# Mutating an antibody Fv against a Methylomonas DUF4286 protein

The target is a DUF4286 domain-containing protein from Methylomonas, possibly just one domain of it. The site spans a helix face, nearby strands and their adjoining loops.

Target sequence: MKPLEPKIYILKVFFKQSDFLQVKRLCSDLGIMPENTNEIGEDDWGHRGYLELWFQEVTDKSITLHIQKQRNKTAKKYMENLQQFFDDLYSLEYVEYLVYLD

Starting Fv: VH: EVQLLESGGGLVQPGGSLRLSCAASGFTVSSYYMSWVRQAPGKGLEWVSAIKPGSSSTYYADSVKGRFTISRDNSKNTLYLQMNSLRAEDTAVYYCAKGKGSRGTLGFWGQGTLVTVSS VL: DIQMTQSPSSLSASVGDRVTITCRASQSIFFFLNWYQQKPGKAPKLLIYAAEKLESGVPSRFSGSGSGTDFTLTISSLQPEDFATYYCQQDLQFILTFGQGTKVEIK

Every structure and binding outcome here comes from computation, not measurement. Numbering is sequential along each chain rather than by an antibody scheme, and residues without a heavy-chain or light-chain label belong to the target. Each mutant is built on and compared with the parent sequence, meaning the best design so far.

## Light-chain E52A and F94I

Light-chain Glu52 in CDR-L2 rests against Leu4, while light-chain Phe94 in CDR-L3 lies against Tyr90 and Glu96. Together, E52A and F94I yield a binder predicted to grip the target far less firmly.

No reliable pose emerges. Isoleucine may be a poor substitute for a flat ring beside Tyr90, though either mutation could be responsible.

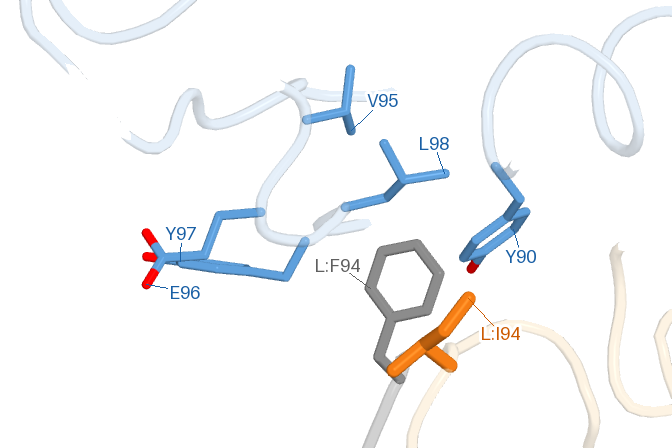
Light-chain F94I near Tyr90, Glu96 and Tyr97, with the old side chain gray, the new one orange and target residues blue. Dashes in these pictures mark polar contacts in a single prediction; the text follows the consensus of the predictions, so the two can differ.

## Light-chain L92Y and F94Y

Light-chain Leu92, also in CDR-L3, hydrogen-bonds to Tyr90 through its backbone, close to where light-chain Phe94 packs. The L92Y/F94Y mutant performs far worse than the parent sequence in the prediction.

Its placement is uncertain. A bulkier ring at 92 or an added hydroxyl at 94 could crowd the area around Tyr90.

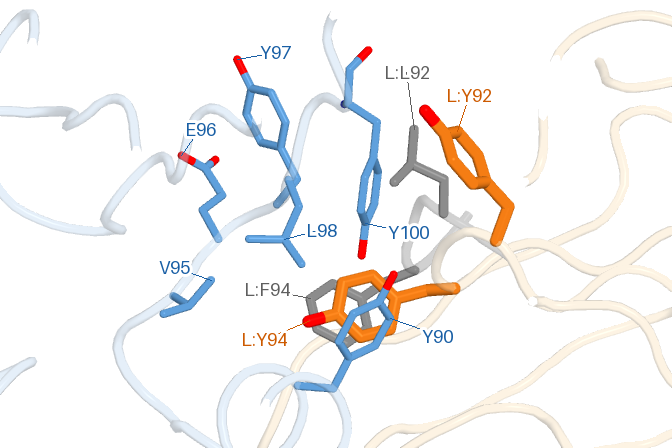
Light-chain L92Y and F94Y near Tyr90, Glu96, Leu98 and Tyr100.

## Heavy-chain Y59H

Heavy-chain Tyr59 in CDR-H2 only grazes Val95 and Glu96. For Y59H, predicted binding is much lower.

The model finds no convincing pose. This mutation stands alone, so the tyrosine appears to matter, but such faint contacts don't explain why.

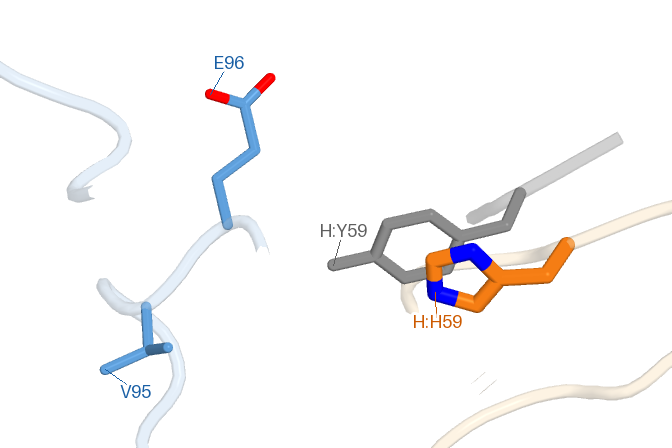
Heavy-chain Y59H beside Val95 and Glu96.

## Light-chain F30V and Q93Y

Light-chain Phe30 in CDR-L1 nestles among Tyr9, Phe86 and Tyr100, and light-chain Gln93 in CDR-L3 hydrogen-bonds to the Leu98 backbone. With F30V and Q93Y, modelled affinity drops sharply.

The complex has no dependable arrangement. Valine probably underfills the aromatic cluster, and replacing the glutamine may also cost its hydrogen bond.

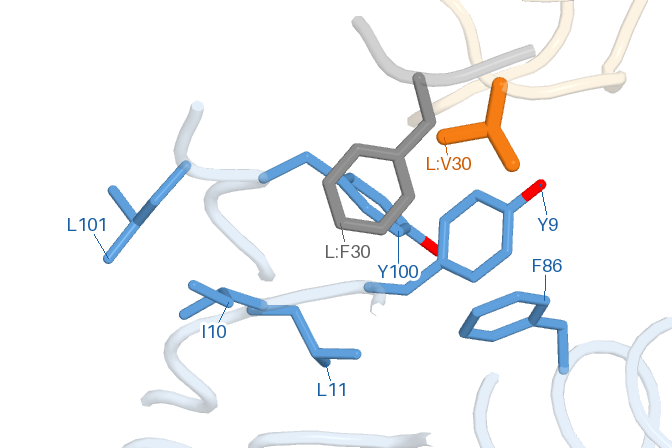
Light-chain F30V near Tyr9, Phe86 and Tyr100.

## Light-chain L92I

The backbone of light-chain Leu92 bonds to Tyr90. L92I yields a binder expected to hold the target more firmly, and it becomes the parent sequence.

The isoleucine keeps that bond and adds packing against Tyr100, which light-chain Ser28 stops leaning on. Moving the side-chain branch closer to the backbone likely gives a better fit to this ring at no extra bulk.

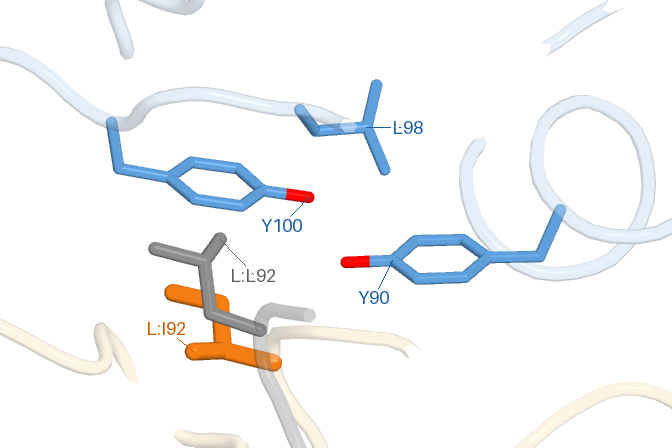
Light-chain L92I with Tyr90, Leu98 and Tyr100.

## Heavy-chain S102A and light-chain S28I

In the current model, heavy-chain Ser102 in CDR-H3 sits against Tyr90 and Ser91, and light-chain Ser28 in CDR-L1 hydrogen-bonds to the target's Asp102. The S102A/S28I mutant is predicted to outperform the parent sequence, so both mutations carry forward.

The alanine packs as the serine did, while the isoleucine merely brushes Asp102. Shedding a hydroxyl beside the helix might make burial cheaper, but the contacts show no obvious gain.

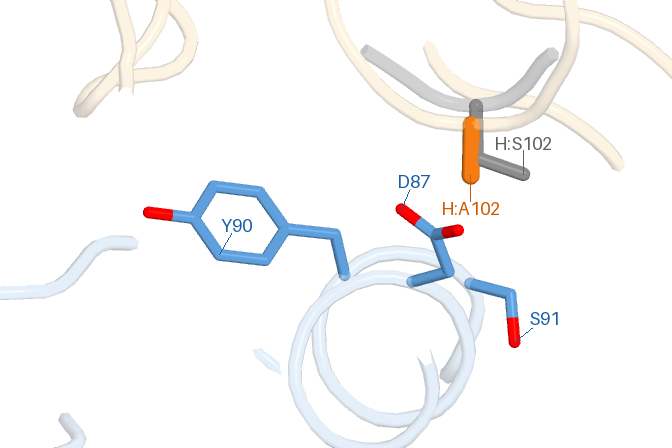
Heavy-chain S102A beside Asp87, Tyr90 and Ser91.

## Heavy-chain S57R and light-chain K53R

Heavy-chain Ser57 in CDR-H2 now hydrogen-bonds to Glu96, and light-chain Lys53 in CDR-L2 to Gln83. For S57R with K53R, computed binding is lower.

Light-chain Arg53 keeps its bond and also packs against Gln83. Heavy-chain Arg57 hardly reaches Glu96 despite their opposite charges, so the serine's lost bond is a plausible cost.

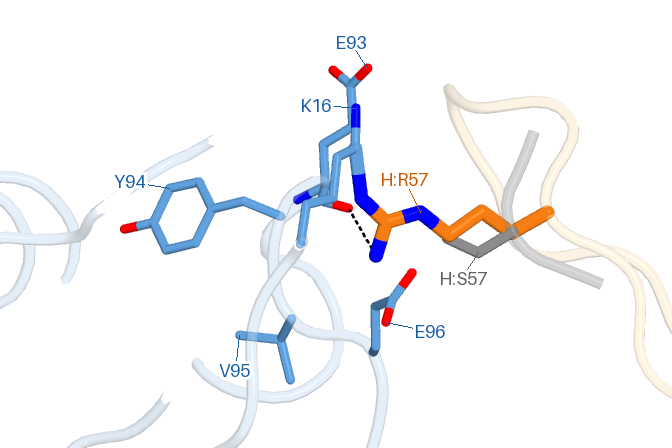
Heavy-chain S57R near Lys16, Glu93 and Glu96.

## Heavy-chain Y59Q and light-chain F31L

Heavy-chain Tyr59 now bonds to the Glu96 backbone. Light-chain Phe31 in CDR-L1 covers Tyr9, Met79, Leu82, Gln83 and Phe86. Y59Q plus F31L greatly reduces predicted affinity.

No trustworthy pose results. Leucine may be too small for that broad patch, but Y59H already suggests that losing the tyrosine could suffice.

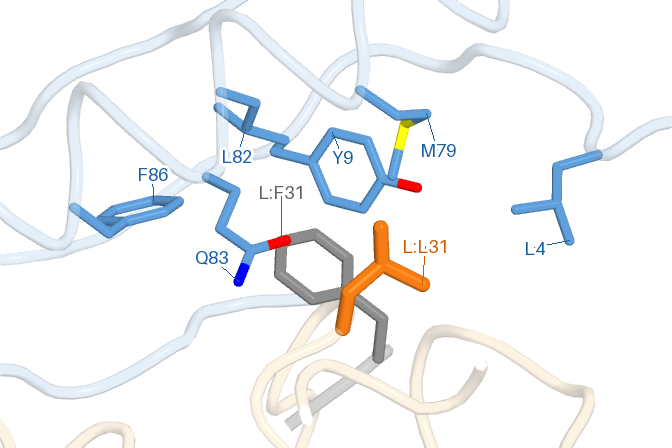
Light-chain F31L near Tyr9, Met79, Leu82, Gln83 and Phe86.

## Heavy-chain S57E with light-chain E52F and D91N

Heavy-chain Ser57 bonds to Glu96, light-chain Glu52 no longer has a stable contact, and light-chain Asp91 in CDR-L3 skims Tyr90. S57E, E52F and D91N give a binder with a far weaker predicted grip.

The model cannot place it confidently. A new carboxylate near Glu93 and Glu96 could be repelled, although the light-chain mutations may contribute too.

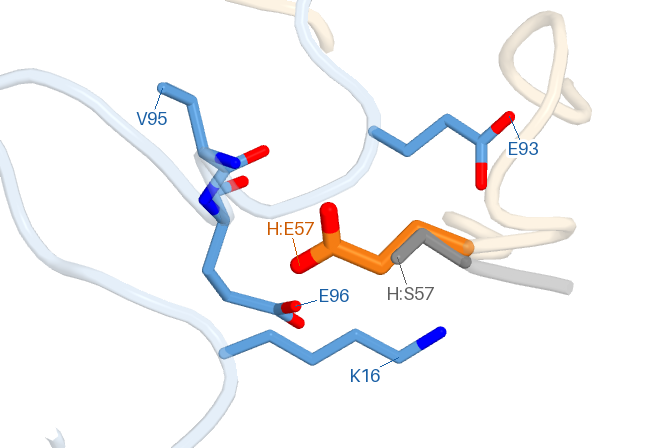
Heavy-chain S57E near Lys16, Glu93 and Glu96, with the mutant laid onto the parent's pose.

## Heavy-chain S57N and R103H

Heavy-chain Ser57 bonds to Glu96, while heavy-chain Arg103 in CDR-H3 forms a salt bridge with Asp87 and lies against Tyr90. The S57N/R103H mutant fares worse than the parent sequence in the model.

The asparagine bonds to Lys16 and the Val95 backbone instead, and light-chain Gln93 regains its bond to the Leu98 backbone. The histidine still touches Tyr90 but offers Asp87 only a hydrogen bond. Losing the charge pair may outweigh the new contacts.

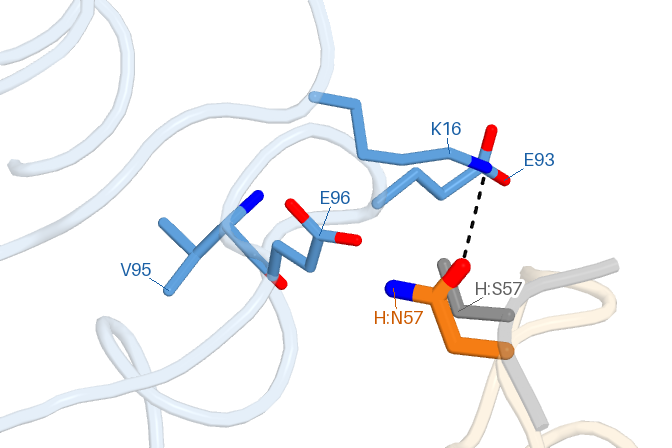
Heavy-chain S57N near Lys16, Val95 and Glu96.

## Heavy-chain P53Q and light-chain I95T

Heavy-chain Pro53 in CDR-H2 makes only glancing contact with Glu93, and light-chain Ile95 in CDR-L3 has no consistent partner. For P53Q with I95T, predicted binding is higher, and both join the parent sequence.

The glutamine packs against Ser91 and hydrogen-bonds to its backbone, while the threonine stays off the target. Heavy-chain Lys52 trades its Val95 backbone bond for packing against Glu93. The glutamine's polar reach is the likelier benefit, though it isn't tested alone.

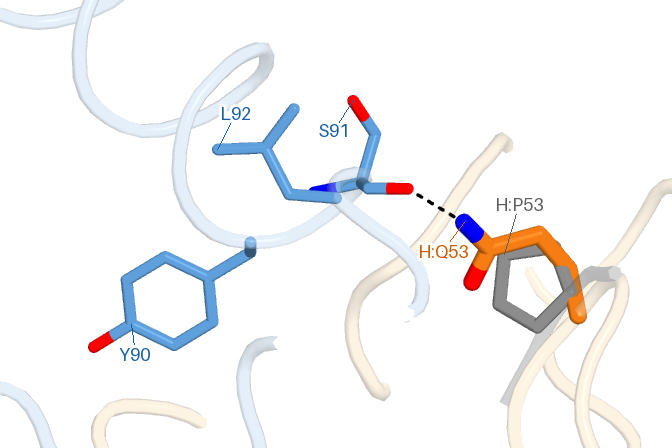
Heavy-chain P53Q beside Tyr90, Ser91 and Leu92.

## Heavy-chain S55E and light-chain K53R

Heavy-chain Ser55 in CDR-H2 lightly touches Lys16 and Glu93, and light-chain Lys53 bonds to Gln83. With S55E and K53R, expected affinity falls.

The arginine preserves the Gln83 bond. The glutamate bonds to Lys16 through its backbone without forming a salt bridge, perhaps leaving its charge uncomfortably near Glu93. K53R has now featured in two weaker mutants, so it is also a suspect.

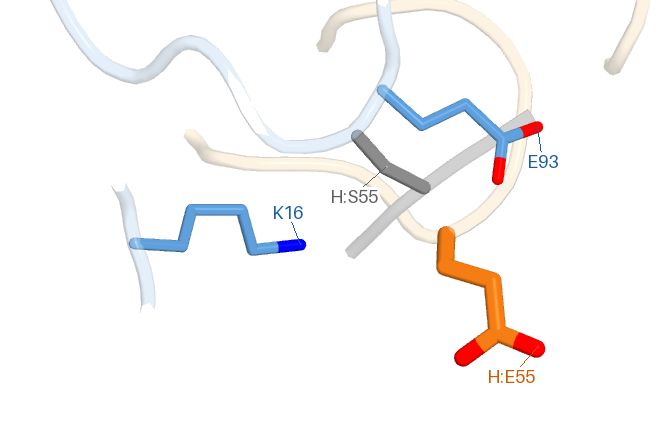
Heavy-chain S55E near Lys16 and Glu93.

## Heavy-chain Q53L and light-chain F32I

Heavy-chain Gln53 engages Ser91, and light-chain Phe32 in CDR-L1 spans Phe86 and Tyr90. Q53L and F32I yield a binder predicted to hold on much less firmly.

The leucine cannot make the side-chain hydrogen bond and scarcely meets Ser91, while the isoleucine keeps Phe86 but loses Tyr90. Heavy-chain Lys52 also stops packing against Glu93. Both mutations plausibly loosen the hold on the helix.

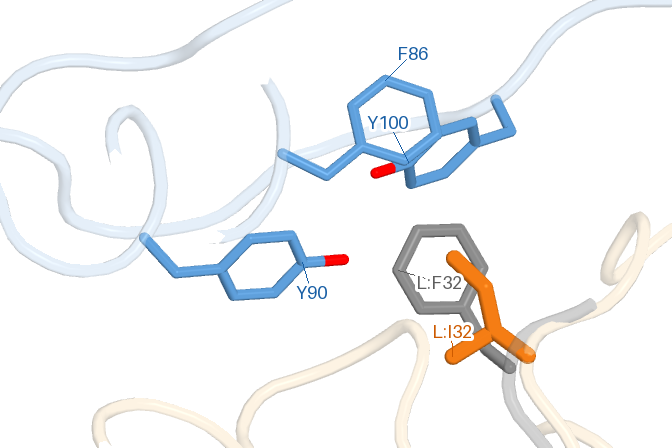
Light-chain F32I near Phe86, Tyr90 and Tyr100.

## Heavy-chain A102F and R103W

Heavy-chain Ala102 fits against Tyr90 and Ser91, and heavy-chain Arg103 pairs with Asp87 alongside Tyr90. The A102F/R103W mutant is computed to perform far worse than the parent sequence.

No credible pose is found. The large rings probably crowd the helix, and tryptophan cannot supply the salt bridge.

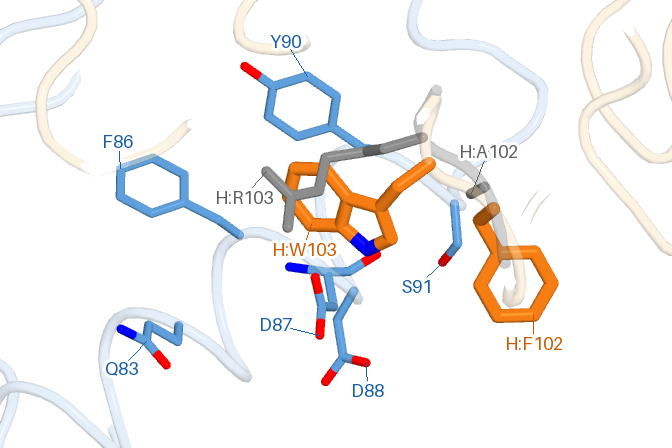
Heavy-chain A102F and R103W near Asp87, Tyr90 and Ser91, with the mutant laid onto the parent's pose.

## Heavy-chain V29F, G54R and T105I

Heavy-chain Gly54 in CDR-H2 just reaches Glu93. Heavy-chain Val29 in CDR-H1 and heavy-chain Thr105 in CDR-H3 make no lasting target contact. For V29F, G54R and T105I together, modelled binding is higher, and all three are kept.

The arginine packs against Glu93 and bonds to it through its own backbone, with no salt bridge. Heavy-chain Lys52 recovers its Val95 bond, and the backbones of heavy-chain Gln53 and heavy-chain Ser56 bond to Glu93 and Lys16, respectively. Some packing against Ser91 and Tyr90 is lost. CDR-H2 seems better seated, though the other two mutations could help indirectly while remaining off the target.

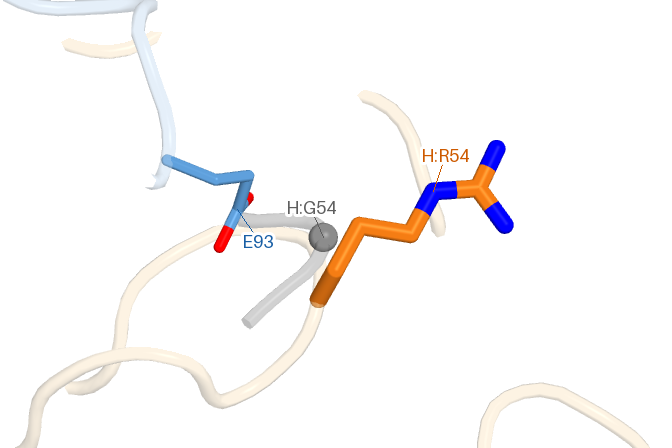
Heavy-chain G54R beside Glu93.

## What this target wants from a binder

The best design carries heavy-chain V29F, P53Q, G54R, S102A and T105I, plus light-chain S28I, L92I and I95T. It is predicted to bind far better than the starting Fv, with a confidently modelled interface.

Final Fv: VH: EVQLLESGGGLVQPGGSLRLSCAASGFTFSSYYMSWVRQAPGKGLEWVSAIKQRSSSTYYADSVKGRFTISRDNSKNTLYLQMNSLRAEDTAVYYCAKGKGARGILGFWGQGTLVTVSS VL: DIQMTQSPSSLSASVGDRVTITCRASQIIFFFLNWYQQKPGKAPKLLIYAAEKLESGVPSRFSGSGSGTDFTLTISSLQPEDFATYYCQQDIQFTLTFGQGTKVEIK

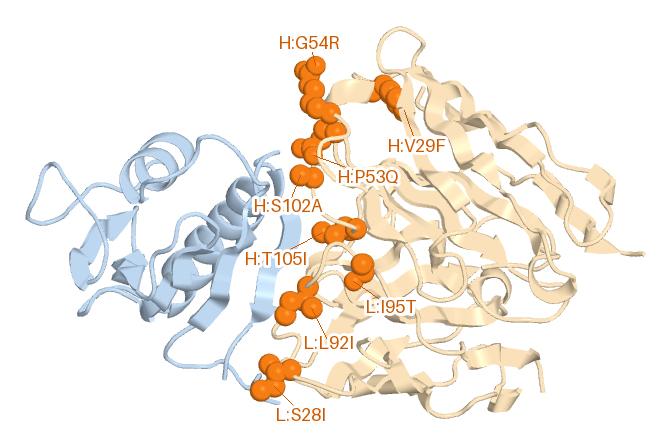
The final complex, with the target pale blue, the binder pale orange and side chains that differ from the start as orange spheres.

The predictions favor phenylalanine at light-chain 30, 31, 32 and 94, covering the surface around Tyr9, Met79, Phe86, Tyr90 and Tyr100. Isoleucine at light-chain 92 is the only gain shown by a lone mutation. Along the helix, they favor a small residue at heavy-chain 102, arginine at heavy-chain 103 for Asp87, and lysine at light-chain 53 for Gln83.

From Tyr90 to Glu96, the models favor hydrogen bonding, much of it to the target's backbone, from heavy-chain Lys52, Gln53, Arg54, Ser56 and Tyr59. They argue against replacing that tyrosine or heavy-chain Ser57, shrinking the light-chain rings, adding acids near Glu93 and Glu96, or crowding Tyr90. Apart from Y59H, these warnings rest on combined mutations, so the blame on any one position is tentative.